# Mutating an antibody Fv against a RelE/StbE family toxin

A loop glutamate, flanked by other acidic residues and met by antibody arginines, is the most distinctive feature of this site. It belongs to the target, an addiction module toxin of the RelE/StbE family from Leptospiraceae.

Target sequence: MFQIAETETFEEEIKALRLQQRFDKARKTIYSMLKENPYYGKKLKGNYAGLYRYRLGDYRLIYSIDEEEQIVFMLHVVQRKDAY

Starting Fv: VH: QVQLVESGGGLVKPGGSLRLSCAASGFTFSDAFMNWVRQAPGKGLEWVGRIRDKENGYTTDHAAPVKGRFAISRDDSENTLYLQMNSLKTEDTAVYYCTTSILVTKNGTSVYRNVWGQGTMVTVSS VL: DIQMTQSPSSLSASVGDRVTITCRAGQSVGSNLNWYQQKPGKAPKLLIYAAGSLQSGVPSRFSGSGSGTDFTLTISSLQREDFATYYCQQTKDGYSFGGGTKVEIK

Computed backbone of the complex, before any changes:
Amino acid sequence: MFQIAETETFEEEIKALRLQQRFDKARKTIYSMLKENPYYGKKLKGNYAGLYRYRLGDYRLIYSIDEEEQIVFMLHVVQRKDAY
Amino acid sequence: QVQLVESGGGLVKPGGSLRLSCAASGFTFSDAFMNWVRQAPGKGLEWVGRIRDKENGYTTDHAAPVKGRFAISRDDSENTLYLQMNSLKTEDTAVYYCTTSILVTKNGTSVYRNVWGQGTMVTVSS
Amino acid sequence: DIQMTQSPSSLSASVGDRVTITCRAGQSVGSNLNWYQQKPGKAPKLLIYAAGSLQSGVPSRFSGSGSGTDFTLTISSLQREDFATYYCQQTKDGYSFGGGTKVEIK
């Protein structure tokens, strides 16, 4: 139903955070879930309005949903701030 | 080599009909959503409509100015997209492009690519 | 149909200038926004997709930002080959385009 596209920025951030092996292991499961229902992730507000996040351990995968093209764009990987 | 080539443009009188074709090559046409976009001389880009793939039921959407007058269809066995234009008006005069966004597999992942044809000119004039 | 308001409609600039073009959607489109470049007699070329993602082969002086209703295309140091018309396009509901911004030699 939906297809998943990885942006260059997303790929670079996975590499910079040294997440290649971790994400390669999780990719099939995560992408299968997002292809079936991309709204599983949490909808973001404020400056990230219209984007979604999916948890990967201490990281968040940031993505957008294009309903018209039936594409999920993987945009960023950010580290969860564990607070004080 | 990924390519889209439009054809079928020409001169037609108001109230007439014309059918445009877009021949696709170099990608899996049957998996692509296909679009028509037009541009009147000296003017901006205007989306005309889209047809989805077979898996999504070949559903179509059209921009309001052409709804009911234009019909989009496709023949996946011929890798060809069509635009049937009926009840043509002078404001339909434009270069018509076919365009698509496709996903290309790279190292087990899919990346986004946008493809346009060169366009075909439609002139609606007495 | 989602109306797209693009500004300015034209601008004059010199090589090396920083150029900023804005696009406003009549309702939220999230990050479903593309930027295109078009030169006379040519088909449009995709520069930016998903609001801020640079298409492969596009120079890094191009960048996109924004989400929701307000979007910006920035050219950090204008080059001779960047004199063209630029269009935004929303992809949330239909695929309506902005009116275009012509970037001309000062």
């Amino acid at each position: 139903m939906f297809q998943i596209a990885e942006t260059e920025t997303f790929e670079e951030e996975i590499k910079a955070l040294r997440l290649q092996q971790r994400f390669d292991k999780a990719r099939k499961t995560i992408y299968s879930m997002l292809k079936e229902n991309p709204y599983y992730g949490k909808k973001l507000k404020g400056n990230y309005a219209g984007l979604y996040r999916y948890r990967l351990g201490d990281y968040r995968l940031i993505y957008s949903i294009d309903e018209e093209e039936q594409i999920v764009f993987m945009l960023h990987v950010v580290q969860r701030k564990d607070a004080y | 080599q990924v390519q889209l080539v439009e054809s079928g443009g020409g001169l037609v009188k108001p109230g007439g009909s014309l059918r445009l074709s877009c021949a696709a090559s170099g990608f899996t046409f049957s998996d692509a959503f296909m679009n028509w976009v037009r541009q009147a001389p000296g003017k901006g880009l205007e989306w005309v409509g889209r047809i989805r793939d077979k898996e999504n039921g070949y559903t179509t959407d059209h921009a309001a100015p052409v709804k009911g007058r234009f019909a989009i269809s496709r023949d996946d066995s011929e890798n060809t997209l069509y635009l049937q234009m009926n009840s043509l008006k002078t404001e339909d005069t434009a270069v018509y492009y076919c365009t698509t966004s496709i996903l290309v597999t790279k190292n087990g992942t899919s990346v986004y690519r946008n493809v346009w044809g060169q366009g075909t000119m439609v002139t609606v004039s007495s | 149909d989602i109306q797209m308001t693009q500004s300015p409609s034209s601008l004059s600039a010199s090589v090396g200038d920083r150029v900023t073009i804005t696009c406003r959607a009549g309702q939220s489109v999230g990050s479903n926004l593309n930027w295109y470049q078009q030169k006379p007699g040519k088909a449009p070329k995709l520069l930016i997709y998903a609001a801020g993602s640079l298409q492969s082969g596009v120079p890094s002086r191009f960048s996109g930002s924004g989400s929701g209703t307000d979007f910006t295309l920035t050219i950090s140091s204008l080059q001779r080959e960047d004199f063209a018309t630029y269009y935004c396009q929303q992809t949330k509901d239909g695929y309506s385009f902005g009116g275009g911004t012509k970037v001309e030699i000062k």

All structures and binding effects described here are computed, not measured. Numbering is sequential along each chain. Binder residues are labelled heavy-chain or light-chain, and all others belong to the target, including that glutamate, Glu68. Each variant is made from the incumbent, the best design so far.

## Heavy-chain Tyr112Phe/light-chain Asp93Ser

Heavy-chain Tyr112 in CDR-H3 hydrogen-bonds to Glu69 and rests against it, Ile71 and Phe73. Light-chain Asp93 in CDR-L3 lies near the similarly charged Glu68. The takeaway for this pair is that predicted binding deteriorates, so the starting design stays.

The phenylalanine keeps the hydrophobic contacts but loses Glu69, which hydrogen-bonds to light-chain Tyr95 instead. The serine hardly reaches Glu68. Losing the tyrosine hydroxyl may cost more than relieving the repulsion gains.

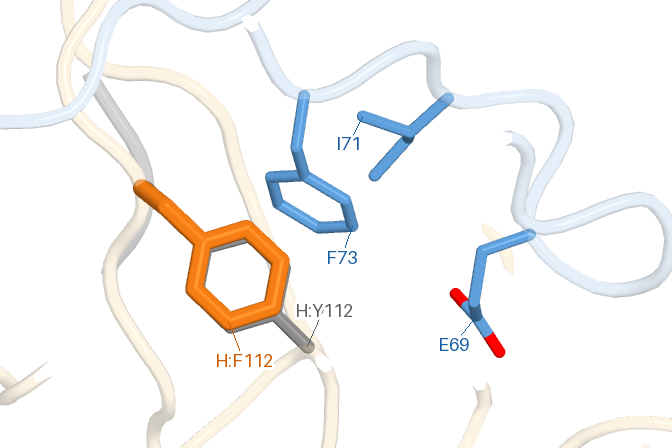
Heavy-chain Tyr112Phe, with the old side chain gray, the new one orange, and target Glu69, Ile71 and Phe73 blue. Only one of the repeated predictions is pictured each time, with dashes for its possible hydrogen bonds; the text follows the consensus of the predictions, so the two can differ.

## Heavy-chain Phe33Arg/Thr109Val

Heavy-chain Phe33 in CDR-H1 lies against Glu69 and Gln70, and heavy-chain Thr109 in CDR-H3 against Glu6 and Arg27. Per the model, these mutations probably boost affinity, and both are carried forward.

The arginine retains the ring's contacts and adds hydrogen bonds to the backbone of Glu68 and Glu69, while the valine touches only Glu6. A cationic donor plausibly suits this acidic loop better than phenylalanine, although neither mutation is tested alone.

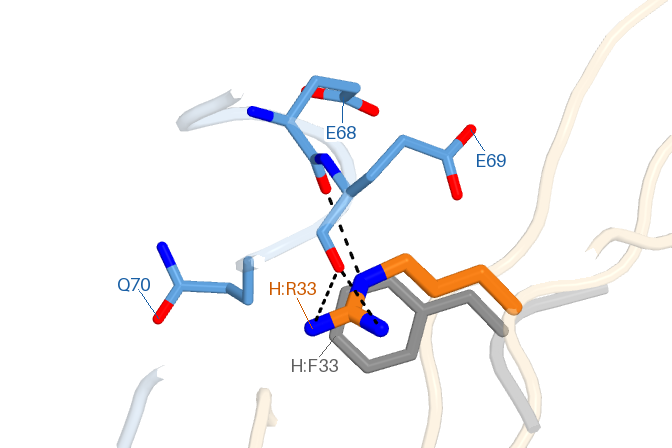
Heavy-chain Phe33Arg with target Glu68, Glu69 and Gln70.

## Heavy-chain Ser110Ile/light-chain Tyr49Val

Heavy-chain Ser110 in CDR-H3 shares a backbone hydrogen bond with Glu6, and light-chain Tyr49, a framework residue, covers Thr7 and Phe73. Predicted binding by this variant trails far behind that of the incumbent.

The backbone bond survives, but the valine misses Thr7, and light-chain Ala50 trades Phe73 for Leu75. Thinner packing is a likely cause, though the bulkier isoleucine may contribute.

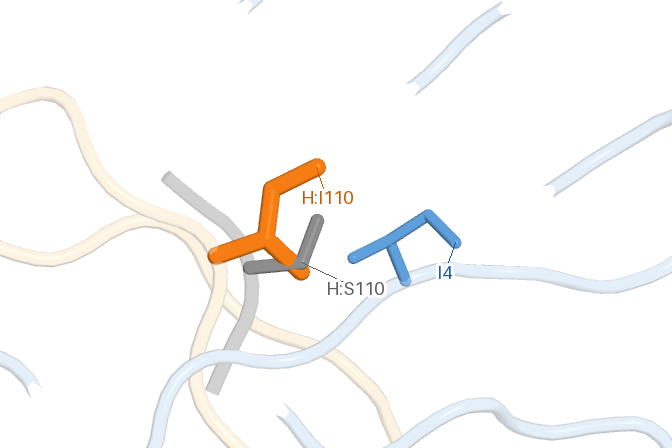
Heavy-chain Ser110Ile with target Ile4.

## Heavy-chain Glu55Gln/Ser101Thr

Heavy-chain Glu55 in CDR-H2 only grazes Met1, and heavy-chain Ser101 in CDR-H3 only grazes Glu69. Computed affinity after these mutations is greatly reduced, and neither is kept.

The glutamine has no lasting contact, the threonine remains marginal, and light-chain Asn32 gains a hydrogen bond to the Ile65 backbone. These contacts do not explain the loss.

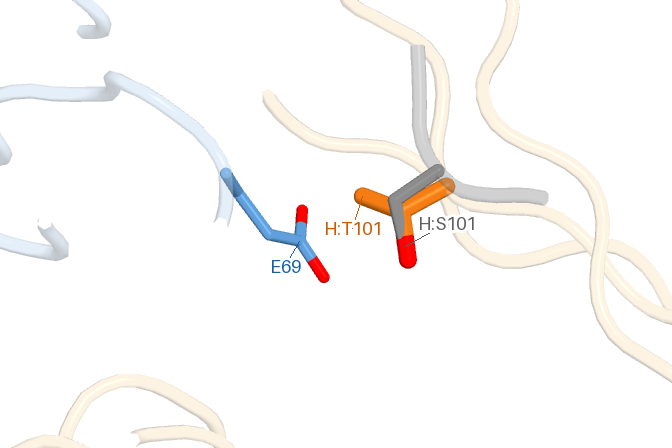
Heavy-chain Ser101Thr with target Glu69.

## Heavy-chain Arg52Asp/light-chain Gly30Asn

Heavy-chain Arg52 in CDR-H2 forms a salt bridge with Glu68, while light-chain Gly30 in CDR-L1 has no stable target partner. Against the incumbent, this variant is predicted to lose heavily on binding.

Neither new residue engages the target. Heavy-chain Arg33 takes up a salt bridge with Glu68 and lets go of Glu69, suggesting that the charge reversal disturbs recognition along the loop.

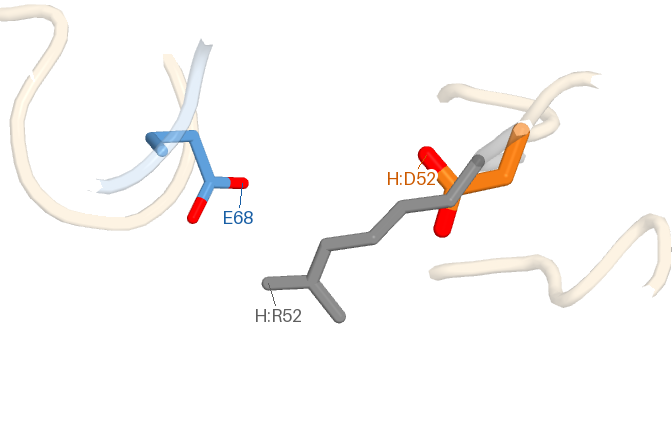
Heavy-chain Arg52Asp with target Glu68.

## Light-chain Ser31Asn/Thr91Lys

Light-chain Ser31 in CDR-L1 brushes Leu51 and Ser64, and light-chain Thr91 in CDR-L3 hydrogen-bonds to Asp66. Introduced into the binder, the pair gives an improved predicted affinity, and the variant becomes the incumbent.

The asparagine settles against Leu51, and the lysine lies along Glu69 and forms a salt bridge with it. Heavy-chain Arg33 and Asn56 gain hydrogen bonds to Gln70, and heavy-chain Glu55 gains one to the Met1 backbone. Pairing the charge of Glu69 probably helps, but the credit may be shared.

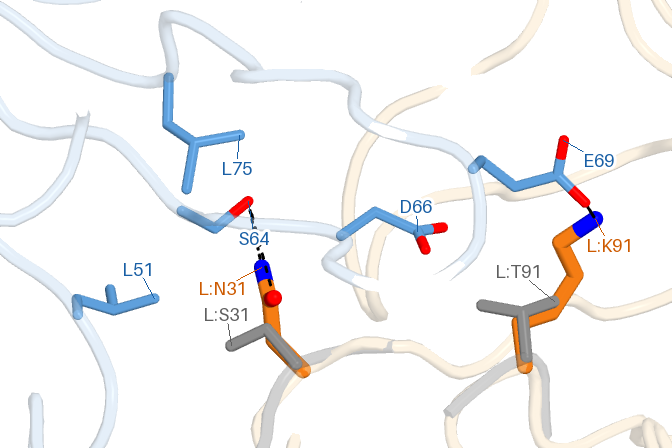
Light-chain Ser31Asn/Thr91Lys with target Leu51, Ser64, Asp66, Glu69 and Leu75.

## Light-chain Gly30Arg/Asn32Leu

In CDR-L1, light-chain Gly30 makes no persistent contact, and light-chain Asn32 rests on Asp66. The takeaway here is that modelled binding improves, and both mutations are retained.

The arginine hydrogen-bonds to the Ile65 backbone, and the leucine stays against Asp66. Light-chain Lys91 loses its packing against Glu69 but keeps the salt bridge. The gain could reflect the new bond, added positive charge near an acidic surface, or the leucine's fit.

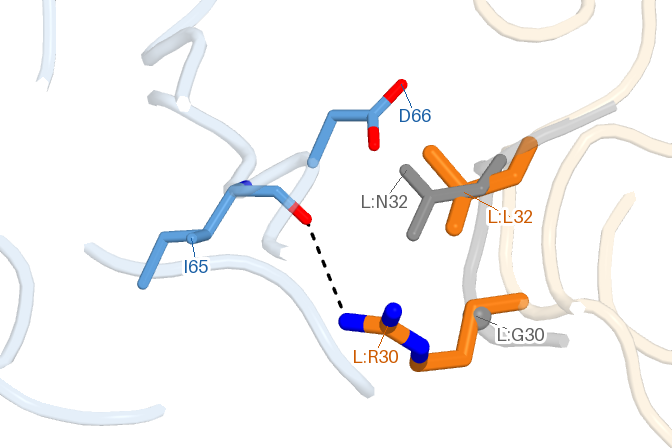
Light-chain Gly30Arg/Asn32Leu with target Ile65 and Asp66.

## Light-chain Lys91Gln/Tyr95Arg

In CDR-L3, light-chain Lys91 forms a salt bridge with Glu69, while light-chain Tyr95 hydrogen-bonds to Glu69 and leans on Glu68. Per the model, the pair probably lowers affinity, so the incumbent stands.

The glutamine hydrogen-bonds to Asp66, and the arginine takes over the salt bridge without covering Glu68. Heavy-chain Leu103 also loses Ala5. A charge partner for Glu69 is apparently not enough, and its position or the tyrosine's packing may matter too.

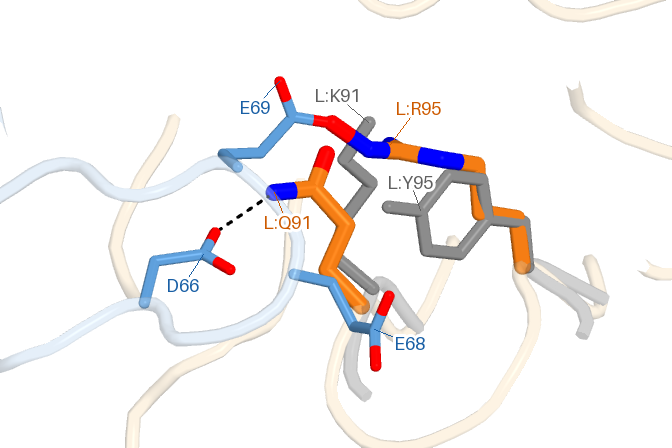
Light-chain Lys91Gln/Tyr95Arg with target Asp66, Glu68 and Glu69.

## Heavy-chain Leu103Asp/light-chain Leu32Lys

Heavy-chain Leu103 in CDR-H3 sits on strand residues Gln3 and Ala5, and light-chain Leu32 sits on Asp66. Expected binding by this variant falls far short of the incumbent's.

The variant cannot be placed reliably on the target, so its contacts are unknown. Both mutations put charges where leucines were packed, and the cost of stripping water from them is one possible explanation.

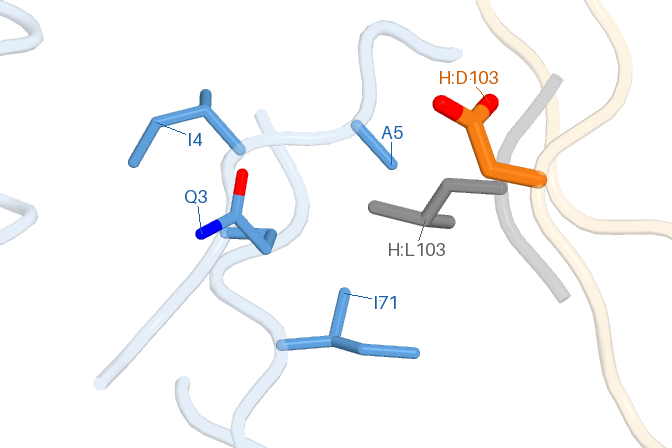
Heavy-chain Leu103Asp, laid onto the earlier design's pose, with target Gln3, Ile4, Ala5 and Ile71.

## Light-chain Tyr49Gln/Leu54Arg

Light-chain Tyr49 spans Thr7 and Phe73, while light-chain Leu54 in CDR-L2 scarcely meets Glu8. Predicted affinity after these mutations is sharply reduced, and both are dropped.

The arginine gains a salt bridge with Glu12, but the glutamine touches only Phe73. Packing is also lost at light-chain Ala50 and Tyr95 and at heavy-chain Leu103. As with valine, removing the tyrosine forfeits Thr7, which suggests that this position needs the ring's reach.

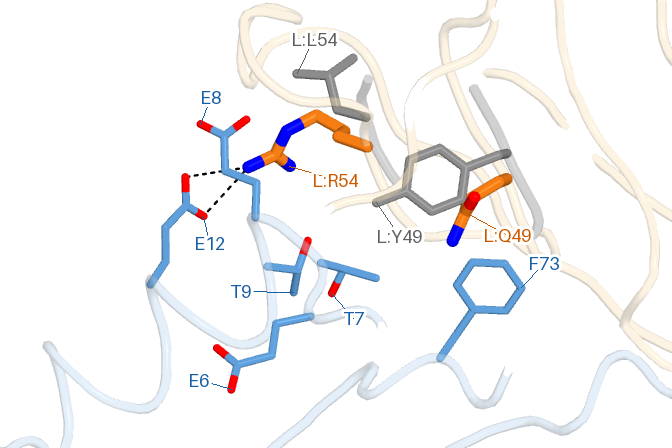
Light-chain Tyr49Gln/Leu54Arg with target Thr7, Glu8, Glu12 and Phe73.

## Heavy-chain Arg52His/light-chain Asn31Ile

Heavy-chain Arg52 pairs with the charge of Glu68, and light-chain Asn31 now hydrogen-bonds to Ser64. Against the incumbent, the variant likely loses on modelled binding by a wide margin.

The histidine offers Glu68 only a hydrogen bond, and heavy-chain Arg50 stops packing against that glutamate. The isoleucine contacts Leu51, Ser64 and Leu75 but gives up the hydrogen bond. Short and mostly neutral, histidine is probably a poor substitute for arginine here.

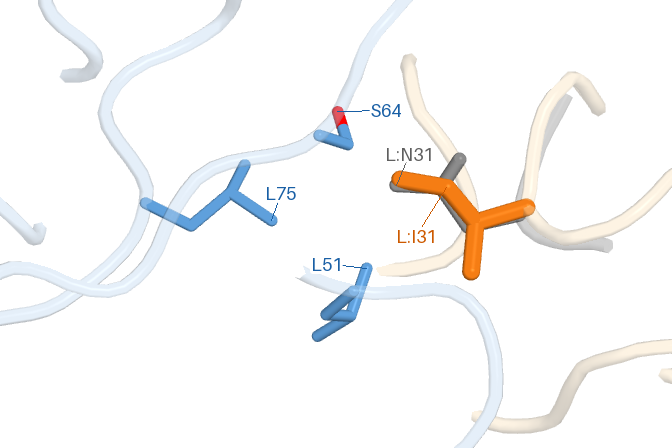
Light-chain Asn31Ile with target Leu51, Ser64 and Leu75.

## Heavy-chain Arg50Lys/light-chain Arg30Val

Heavy-chain Arg50 in CDR-H2 lies against Glu68 in a salt bridge, and light-chain Arg30 hydrogen-bonds to the Ile65 backbone. Introduced together, these mutations give a predicted affinity that is roughly conserved, and the incumbent stays.

The lysine reproduces the Glu68 contacts, and the valine exchanges the backbone bond for contact with target Gly50. Unless opposing effects cancel, either cation serves at heavy-chain position 50, and the Ile65 bond is replaceable.

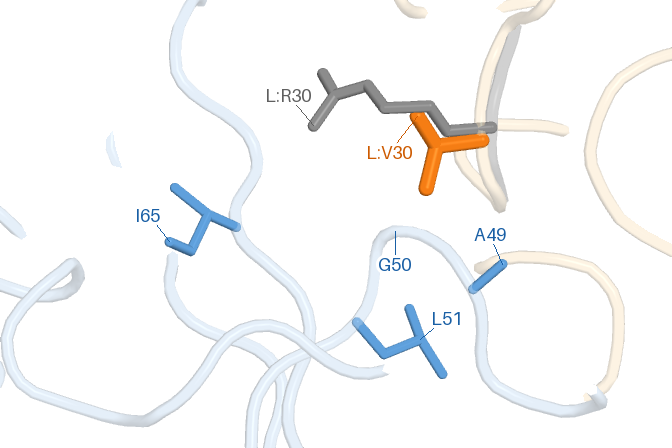
Light-chain Arg30Val with target Ala49, Gly50, Leu51 and Ile65.

## Heavy-chain Arg33Ser/light-chain Leu54Tyr

Heavy-chain Arg33 hydrogen-bonds to Gln70 and to the backbone of Glu68 and Glu69, whereas light-chain Leu54 just skims Glu8. The takeaway for this variant is that computed binding deteriorates, and it is set aside.

The serine hardly reaches Glu69, and the tyrosine only brushes Glu8 and Thr9. Glu68 also loses packing from heavy-chain Arg50 and lies near the acidic light-chain Asp93. The missing arginine hydrogen bonds are the likeliest cause.

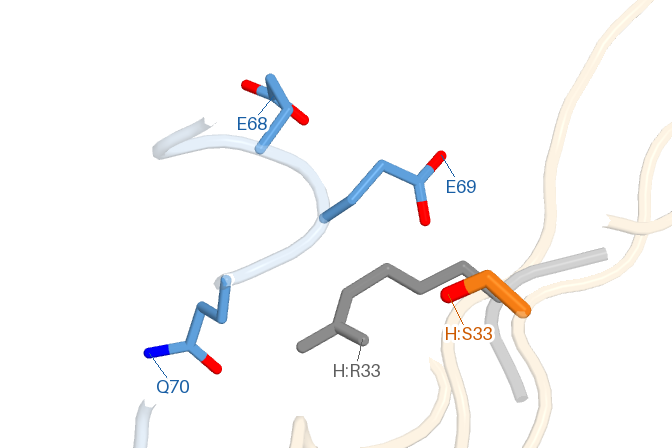
Heavy-chain Arg33Ser with target Glu68, Glu69 and Gln70.

## Heavy-chain Arg52Glu/Asn56Lys

In CDR-H2, heavy-chain Arg52 makes its salt bridge with Glu68, and heavy-chain Asn56 hydrogen-bonds to Gln70. Per the model, the pair probably lowers affinity severely, leaving the incumbent in place.

The new glutamate puts negative charge beside Glu68, and the lysine makes only glancing contact with Glu68 and Gln70. Heavy-chain Arg33 again trades its Glu69 backbone bond for a Glu68 salt bridge. Together with the aspartate and histidine variants, this points to a need for positive charge at heavy-chain position 52.

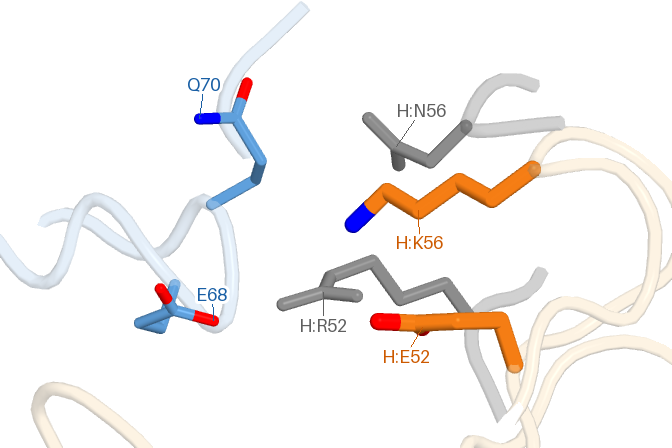
Heavy-chain Arg52Glu/Asn56Lys with target Glu68 and Gln70.

## Heavy-chain Asn56Thr/Tyr112Asp

Heavy-chain Asn56 hydrogen-bonds to Gln70, and heavy-chain Tyr112 covers Ile71 and Phe73. Predicted binding by this variant lags far behind that of the incumbent.

The pose shifts, and the threonine finds no stable partner. The aspartate touches Thr7 and Phe73 and shares a backbone hydrogen bond with Glu6, while heavy-chain Leu103 leaves Gln3 and Ala5. Replacing a ring with a carboxylate over hydrophobic strand residues plausibly drives the rearrangement.

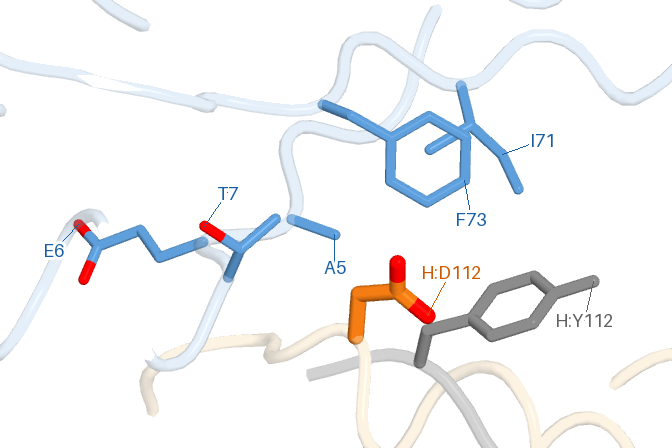
Heavy-chain Tyr112Asp with target Ala5, Glu6, Thr7, Ile71 and Phe73.

## Heavy-chain Phe33Arg/Thr109Val with light-chain Gly30Arg/Ser31Asn/Asn32Leu/Thr91Lys

The best design overall carries these six mutations. It is predicted to bind far better than the starting Fv, and its interface is modelled with confidence.

Final Fv: VH: QVQLVESGGGLVKPGGSLRLSCAASGFTFSDARMNWVRQAPGKGLEWVGRIRDKENGYTTDHAAPVKGRFAISRDDSENTLYLQMNSLKTEDTAVYYCTTSILVTKNGVSVYRNVWGQGTMVTVSS VL: DIQMTQSPSSLSASVGDRVTITCRAGQSVRNLLNWYQQKPGKAPKLLIYAAGSLQSGVPSRFSGSGSGTDFTLTISSLQREDFATYYCQQKKDGYSFGGGTKVEIK

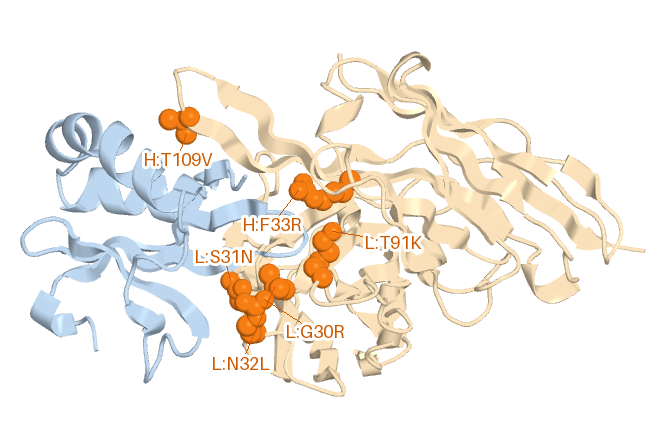
The final complex, with the target pale blue, the binder pale orange and side chains that differ from the start as orange spheres.

Because every variant changes two residues, preferences at single positions are inferences. Above all, the predictions favor cations and hydrogen-bond donors around the target's acidic loop. Heavy-chain Arg52 and an arginine or lysine at heavy-chain position 50 meet Glu68, and light-chain Lys91 meets Glu69, with light-chain Tyr95 touching both. Heavy-chain Arg33 holds the loop backbone and joins heavy-chain Asn56 at Gln70.

Beside the loop, the predictions favor aromatic and aliphatic packing: heavy-chain Tyr112 on Ile71 and Phe73, light-chain Tyr49 on Thr7 and Phe73, heavy-chain Leu103 on Gln3 and Ala5, and light-chain Leu32 on Asp66. Light-chain position 30 appears more tolerant. They disfavor acids or histidine at heavy-chain position 52, smaller replacements for the packing tyrosines, and charges in place of the packing leucines.